An exposed strand edge poses two chemical problems at once: its backbone offers hydrogen bonds that need precisely placed partners, and the greasy side chains around it need covering. The target here, a DUF3846 domain-containing protein from unclassified Faecalibacterium, presents such an edge beside the start of a helix and a polar loop.

Target sequence: MKGILIEPGKEPVVTTLPDSLWAIENRLGTRSEMIVLPRTPAVLFVGRYDGPIQPASLLNRTYRGRQLYGPILCYGWKSNNIQPLNKALQAEMLDRLKDTEVRV

Starting minibinder, 80 residues: EHVFDLNISGRTMRMVYENDDPEAIDFYRQGPPIETDEKGRTVLIVPKDKAHAVPSPLRKDALKIVEEGDLVKYYFPPPQ

Modelled complex:
Amino acid sequence: MKGILIEPGKEPVVTTLPDSLWAIENRLGTRSEMIVLPRTPAVLFVGRYDGPIQPASLLNRTYRGRQLYGPILCYGWKSNNIQPLNKALQAEMLDRLKDTEVRV
Amino acid sequence: EHVFDLNISGRTMRMVYENDDPEAIDFYRQGPPIETDEKGRTVLIVPKDKAHAVPSPLRKDALKIVEEGDLVKYYFPPPQ
């Protein structure tokens, strides 16, 4: 489905993303953390990196004081269902994700 | 913010709810029942009126989904 991919060190891009948890985790390369955003009908899926040290090259964004490592996937969200991003939500989320701090 | 861990098939999914979804938050705060069946499959057991609280990517991974009375059971592969 249509979503946003953010790879470390890269600008956000609108692309086709997987829609099952196993496929999402394969794209992330590890276990997932699902973050349901406040005041926006969107969700982020990020990899969980639970070790004490992570390579600086994997640092992607910060979210409310937390470091997010590796690829980040953004989908629309409605009633616990991921949704394709419509054009308005694509523009909104590209803007929120353009810088290293995720704007909420 | 509300943070929950759900262990399915030996893998832990973390869920962070920062929106206002009191029904999902209440459901995961209680800790939904998870069992192992005779084939070693992980079974997530959800009251029928709370089945919509299960995130769609997780629902898509279910091997099968079975309604039994007032419960919905989601079957997942055995832990690896």
């Amino acid at each position: 489905m249509k979503g946003i991919l953010i790879e470390p060190g890269k600008e956000p891009v609108v692309t086709t993303l997987p829609d099952s948890l196993w496929a999402i985790e394969n794209r992330l390369g590890t276990r997932s953390e699902m973050i349901v955003l406040p005041r926006t009908p969107a969700v982020l899926f990020v990899g969980r990196y639970d070790g004490p040290i992570q390579p600086a090259s994997l640092l992607n964004r910060t979210y409310r004081g937390r470091q997010l490592y590796g690829p980040i996937l953004c989908y629309g969200w409605k009633s616990n269902n991921i949704q394709p991003l419509n054009k308005a939500l694509q523009a909104e989320m590209l803007d929120r994700l353009k810088d290293t701090e995720v704007r909420v | 913010e509300h943070v929950f861990d759900l262990n399915i098939s030996g893998r832990t999914m973390r869920m962070v709810y920062e929106n206002d979804d009191p029904e999902a938050i209440d459901f995961y705060r209680q800790g939904p029942p998870i069992e192992t069946d005779e084939k070693g499959r992980t079974v997530l057991i959800v009251p029928k009126d709370k089945a919509h609280a299960v995130p769609s990517p997780l629902r898509k991974d279910a091997l099968k989904i079975v309604e039994e009375g007032d419960l919905v059971k989601y079957y997942f592969p055995p832990p690896q």

The binder's second strand pairs with the target's Ser32, Met34 and Val36, while its second helix lies against target residues 19–24 and 80–82. Each design below edits the current lead, the best design so far, which is initially the starting sequence. Every structure and change in binding is a computed prediction, not a measurement.

## Design 1: V54M

Q: Can you help me understand how V54M affects recognition of the target?

A: Predicted recognition suffers. Valine and methionine at this loop position both merely graze the target's Asn80, so the contacts don't explain the loss. Val54 stays.

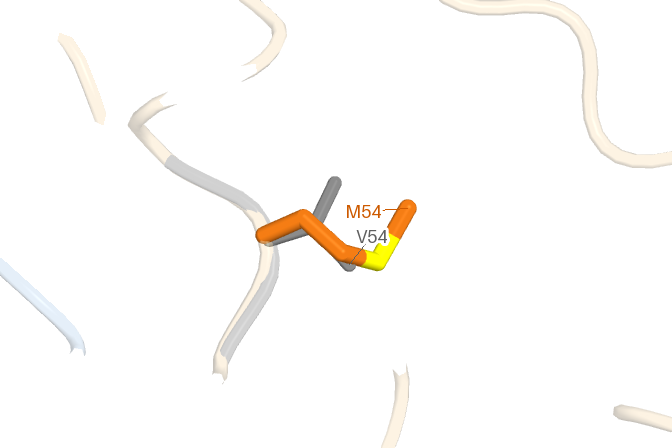
V54M, with the old side chain gray and the new one orange; target residues, blue in other close-ups, are too distant to appear. Throughout, dashed lines are the polar contacts of just the one model drawn; a bond that most other predictions lack is treated as absent in the text.

## Design 2: N19F and P55E

Q: If N19F and P55E were made, would binding suffer?

A: Yes, predicted binding would suffer badly. Both are loop edits. Phe19 still rests on the target's Val36, but Glu55 loses proline's packing on target Met34. Replacing a rigid, nonpolar ring with a charge may be costly, though neither edit is isolated. Both are dropped.

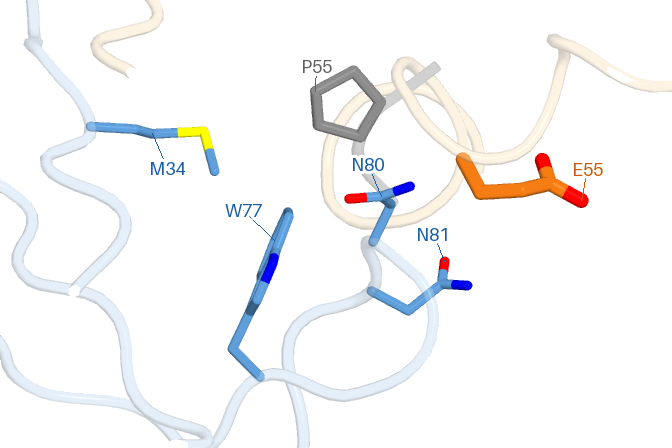
P55E beside target Met34, Trp77, Asn80 and Asn81.

## Design 3: V16Y and K60H

Q: What's the likely effect of V16Y with K60H?

A: Likely a large loss in predicted binding. Tyr16 preserves the strand pairing but stops packing against target Glu33. In the helix, His60 trades lysine's salt bridge with target Asp19 for a hydrogen bond to that residue's backbone. Either could be responsible, and neither is kept.

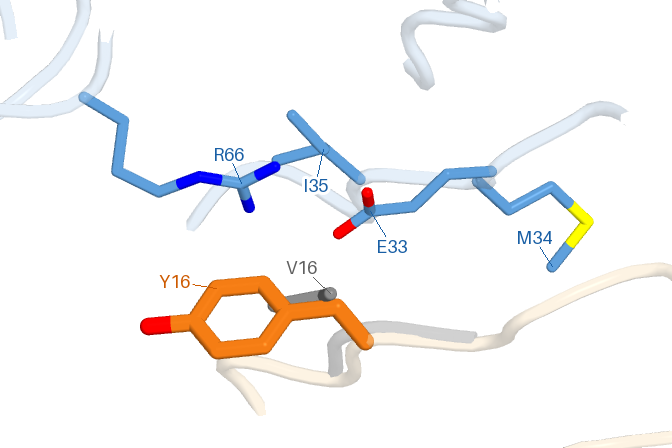
V16Y beside target Glu33, Met34 and Ile35.

## Design 4: R14W

Q: Your verdict on R14W: a help, a hindrance, or neither?

A: A predicted hindrance. Arg14 sits near a like charge, target Arg48, but its backbone pairs with target Ser32 and Met34. Trp14 loses those bonds, and neighbouring Thr12 loses its own to target Arg48, suggesting that the bulky ring displaces the strand. Arg14 stays.

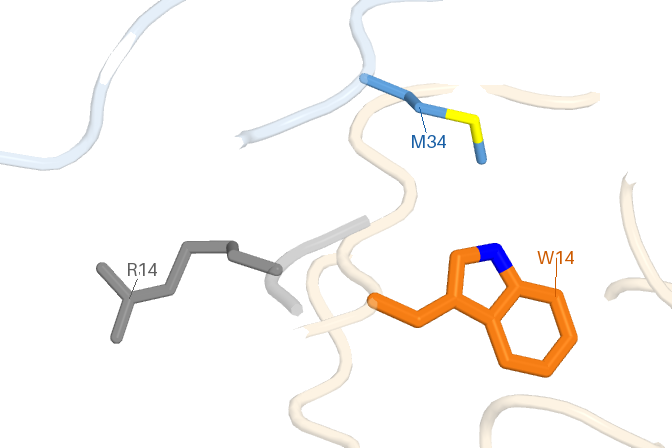
R14W near target Met34, with the old binder overlaid on the new pose.

## Design 5: Y17F and S56D

Q: How do Y17F and S56D affect recognition?

A: Predicted recognition falls sharply, and both are discarded. In the current lead, Tyr17 on the strand hydrogen-bonds to target Asn80, and Ser56 in the helix bonds to the backbone of target Asn80 and Ile82. The edited binder cannot be placed reliably, so no new contacts can explain the loss.

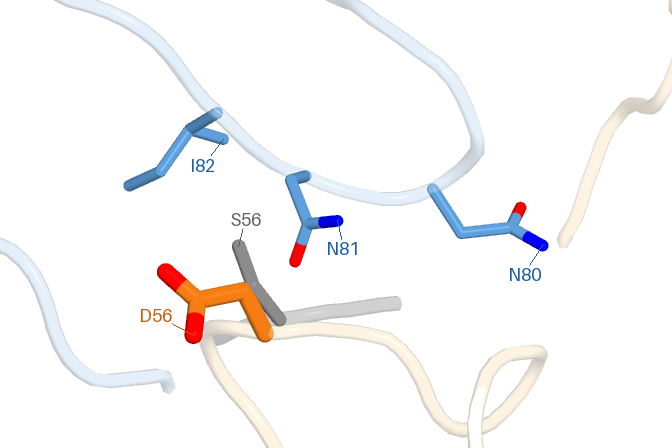
S56D beside target Asn80, Asn81 and Ile82.

## Design 6: V16A

Q: Would binding suffer with V16A?

A: Yes, it is predicted to. Ala16 keeps the backbone bonds and the contact with target Ile35 but, like tyrosine, loses target Glu33. Valine's compact, branched shape suits strands and probably fits this spot better, so it remains.

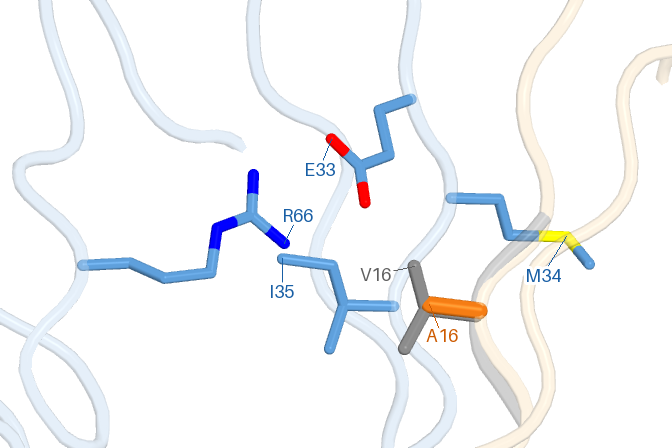
V16A beside target Glu33, Met34 and Ile35.

## Design 7: R11L and N19S

Q: What should we expect from R11L with N19S?

A: A large predicted loss. On the strand, Leu11 gives up arginine's salt bridge to target Glu25 and its packing on target Trp22. In the loop, Ser19 lets go of target Val36. The blame can't be divided, and both are dropped.

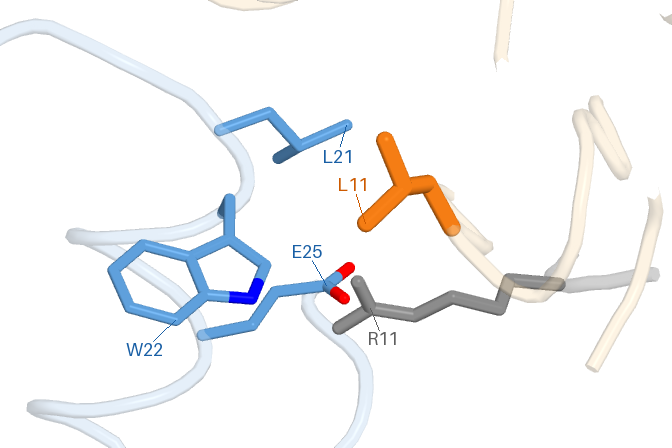
R11L near target Leu21, Trp22 and Glu25, with the old binder overlaid on the new pose.

## Design 8: D5P and R11T

Q: Do D5P and R11T help, hinder, or neither?

A: They greatly hinder modelled binding. Thr11 loses arginine's contacts, while position 5 had only brushed target Arg48. Proline lacks a backbone NH and may disturb the binder's first strand. A new salt bridge from Arg14 to target Glu33 doesn't compensate, and the current lead stands.

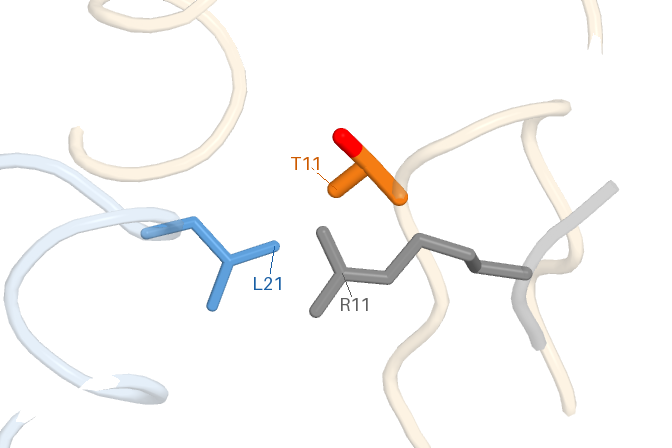
R11T near target Leu21, with the old binder overlaid on the new pose.

## Design 9: R14N

Q: Could you explain what R14N does to recognition?

A: Computed recognition suffers. Asn14 removes the like-charge pairing with target Arg48 and keeps the packing, but loses the backbone bond to target Ser32, as tryptophan did. Strand pairing seems to matter more than relieving repulsion, and Arg14 is retained.

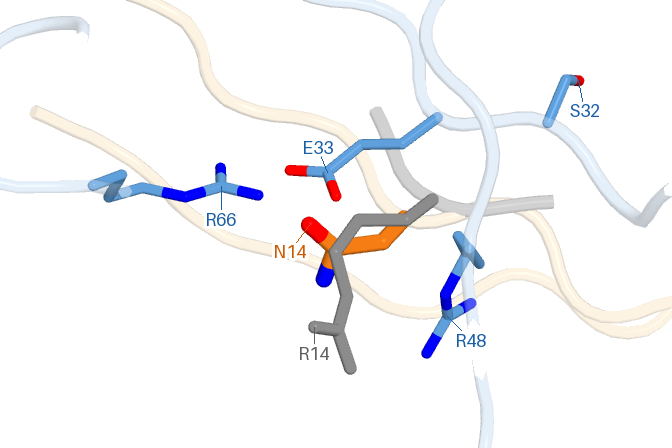
R14N beside target Ser32, Glu33 and Arg48.

## Design 10: V54Y

Q: If V54Y were made, would binding suffer?

A: Yes, according to the prediction. Tyr54, like valine, only skims target Asn80. Ala53 and Arg59 gain hydrogen bonds to that residue, while Arg11 loses packing on target Glu25. These mixed shifts offer no clear explanation. Val54 stays.

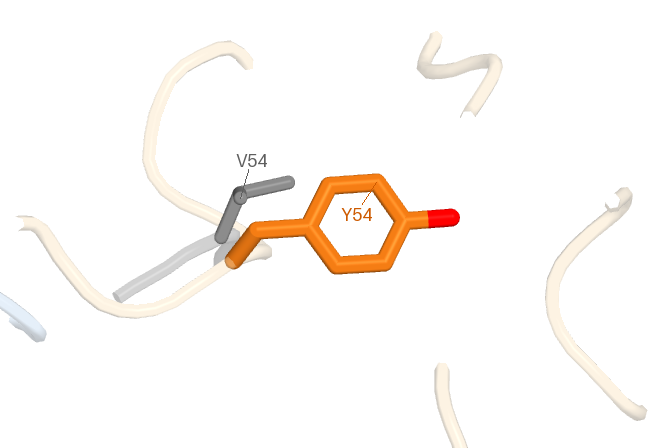
V54Y, with no target residue near enough to draw.

## Design 11: R59Q

Q: What's the likely effect of R59Q?

A: Likely a loss in predicted binding. Arg59 reaches from the helix to hydrogen-bond with target Asn81. Gln59 makes no lasting contact, perhaps because it is shorter, and Pro57 comes away from target Phe45. The edit is dropped.

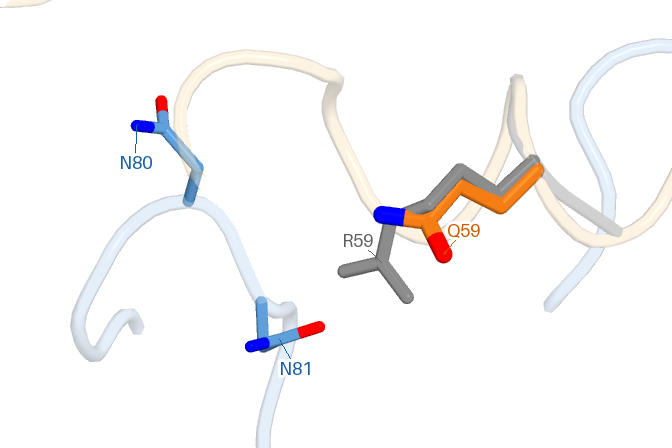
R59Q beside target Asn80 and Asn81.

## Design 12: V54M and R59H

Q: What's your verdict on V54M with R59H?

A: A major predicted hindrance. No trustworthy bound arrangement emerges, so the fate of position 59's bond to target Asn81 is unknown. V54M alone costs less, which suggests that histidine adds to the damage. Neither is kept.

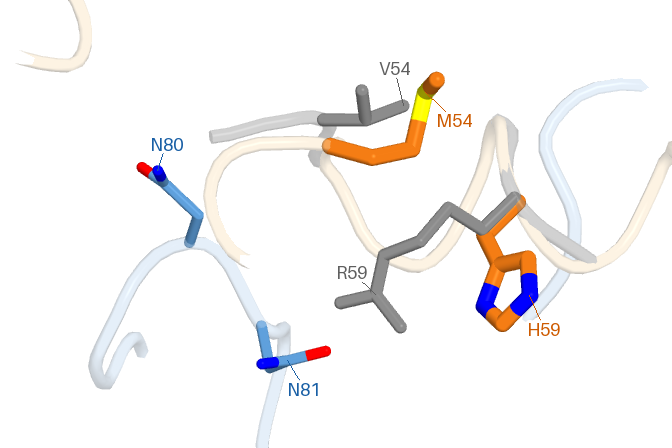
R59H and V54M with target Asn80 and Asn81.

## Design 13: D61S

Q: Can you help me understand how D61S affects recognition?

A: Predicted recognition improves. This helix residue meets the start of the target's helix, where Asp61 hydrogen-bonds to target Trp22. Ser61 bonds to the backbone of both target Leu21 and Trp22, and Ile8 now packs against that tryptophan. A small, neutral hydroxyl is probably easier to bury here than a carboxylate. This becomes the current lead.

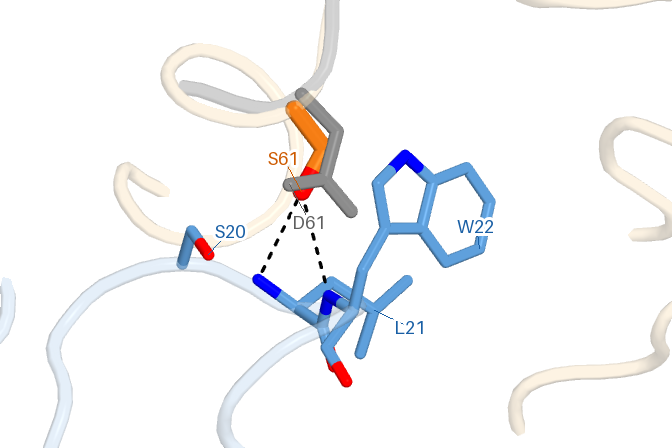
D61S beside target Ser20, Leu21 and Trp22.

## Design 14: M13F and S56N

Q: Would binding suffer with M13F and S56N?

A: No, it is predicted to improve. On the strand, Phe13 keeps methionine's contacts with target Leu21 and Met34 and adds target Phe45, plausibly filling a hydrophobic hollow. Asn56 still bonds to target Ile82, while its backbone bond moves from target Asn80 to Asn81. Nearby, Pro55 shifts from target Met34 to Trp77. Neither edit can claim sole credit, and both join the current lead.

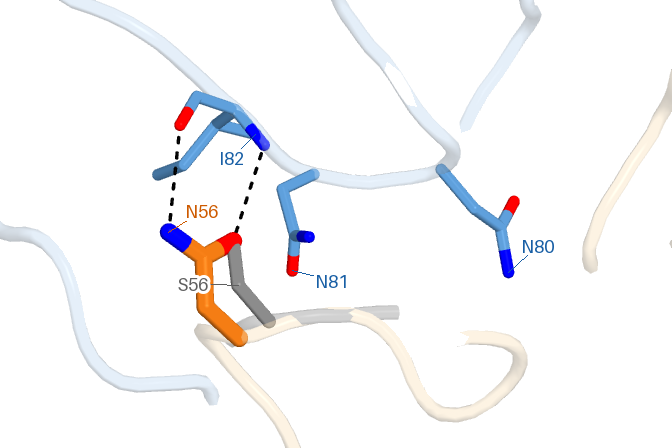
S56N beside target Asn80, Asn81 and Ile82.

## Design 15: T12R and S61D

Q: What are T12R and S61D likely to do?

A: They lower predicted binding. Arg12 gains a salt bridge to target Asp50, but loses threonine's backbone bond and puts positive charge near target Arg31 and Arg48. With Asp61 restored, Ile8 and Ser9 leave target Trp22. Undoing D61S probably contributes, and neither edit is carried forward.

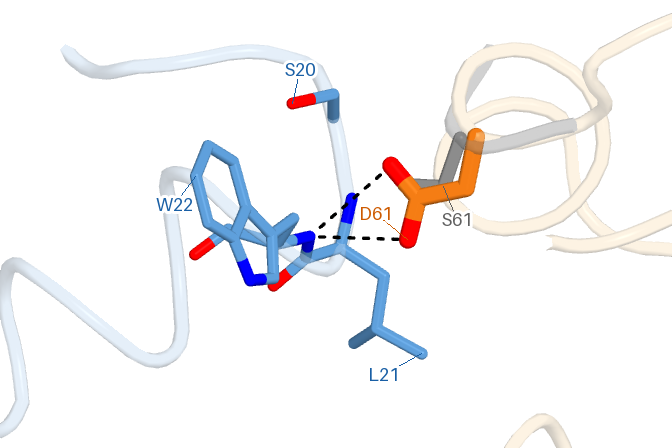
S61D beside target Ser20, Leu21 and Trp22.

## Design 16: N19M

Q: Is N19M a help, a hindrance, or neither?

A: A hindrance to computed binding. Met19 lies against target Pro38 instead of Val36. The shorter asparagine may fit better in the loop following the paired strand, and it stays.

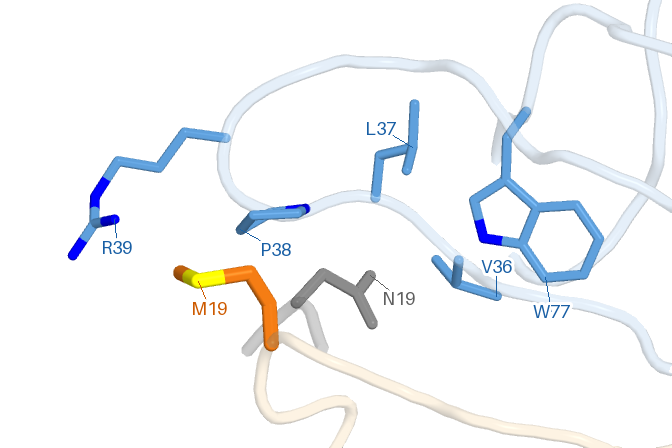
N19M beside target Val36, Leu37 and Pro38.

## Design 17: R11V

Q: How does R11V affect recognition?

A: Predicted recognition looks essentially the same. Val11 exchanges the salt bridge with target Glu25 for packing on target Arg31. That bridge thus appears replaceable here, a caution against blaming it alone for the losses in designs 7 and 8. The current lead keeps Arg11.

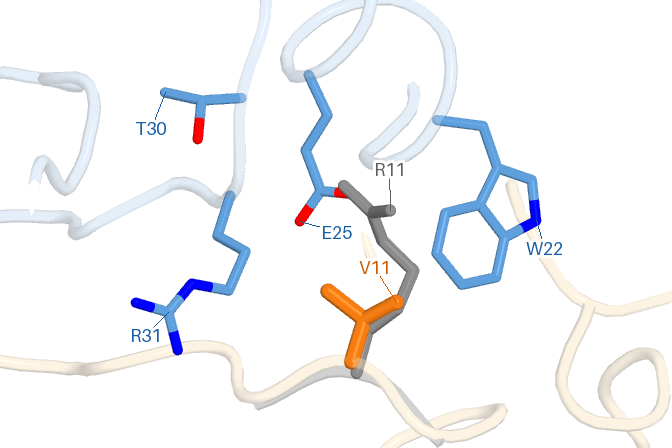
R11V beside target Trp22, Glu25 and Arg31.

## Design 18: A53L

Q: If A53L were made, would binding suffer?

A: No, modelled binding would improve. Leu53 loses alanine's backbone bond to target Asn80 and only grazes it, but Tyr17 gains packing on target Trp77. The benefit may be indirect, arising from how the binder's loop settles. Leu53 joins the current lead.

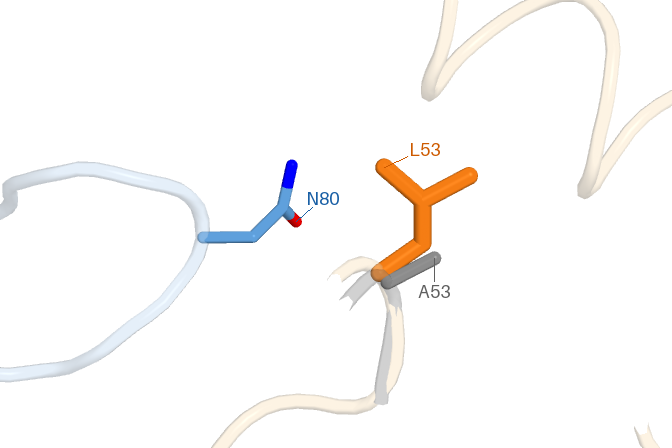
A53L beside target Asn80.

## Design 19: I8L

Q: What's the likely effect of I8L?

A: No real change is predicted. On the first strand, Leu8 meets target Trp22 more lightly than isoleucine does, while Pro57 regains contact with target Leu21. The two shifts may cancel, and Ile8 stays.

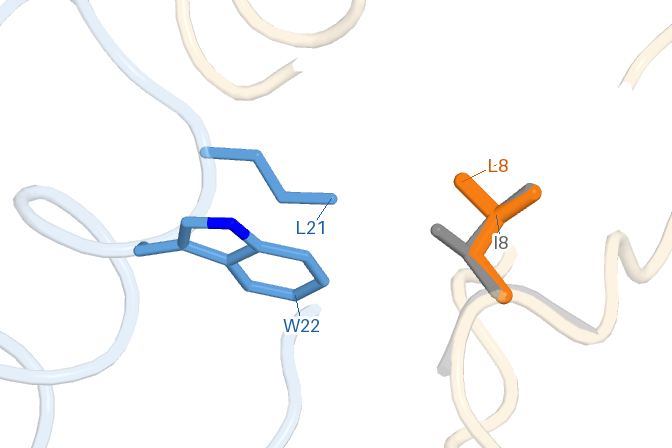
I8L beside target Leu21 and Trp22.

## What this target wants

The best design overall is design 18, which carries M13F, A53L, S56N and D61S and is predicted to bind far better than the start, with a confidently modelled interface.

Final sequence: EHVFDLNISGRTFRMVYENDDPEAIDFYRQGPPIETDEKGRTVLIVPKDKAHLVPNPLRKSALKIVEEGDLVKYYFPPPQ

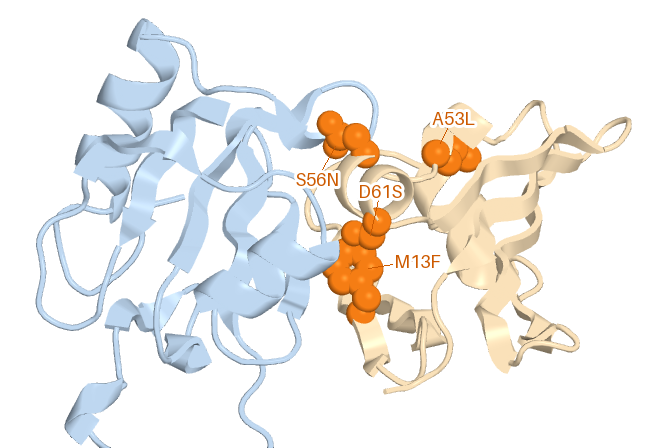
The final complex, with the target pale blue, the binder pale orange and side chains changed from the start as orange spheres.

The predictions favor an intact strand pairing, with binder residues 14, 16 and 18 bonded to the backbone of target Ser32, Met34 and Val36. Arginine at 14 and valine at 16 outperform the alternatives tried. Glu18, never edited, also engages target Tyr63 and Arg64. Alongside, Phe13, Met15 and Tyr17 cover the target's hydrophobic surface with large nonpolar or aromatic groups.

On the binder's helix, they favor polar side chains of suitable reach: small, neutral Ser61 at target Leu21 and Trp22, long Arg59 at target Asn81, and Asn56, tested only together with Phe13. Pro57 supplies packing, and Lys60 pairs with target Asp19. The loops do best with Asn19, Leu53 and Val54, while positions 8 and 11 tolerate leucine and valine respectively.

The predictions disfavor larger residues at 54, aspartate at 61, and removing the charge at 14 at the cost of backbone bonds. Proline at 5 and acidic residues at 55 or 56 also deserve caution, although each appears only in a paired edit.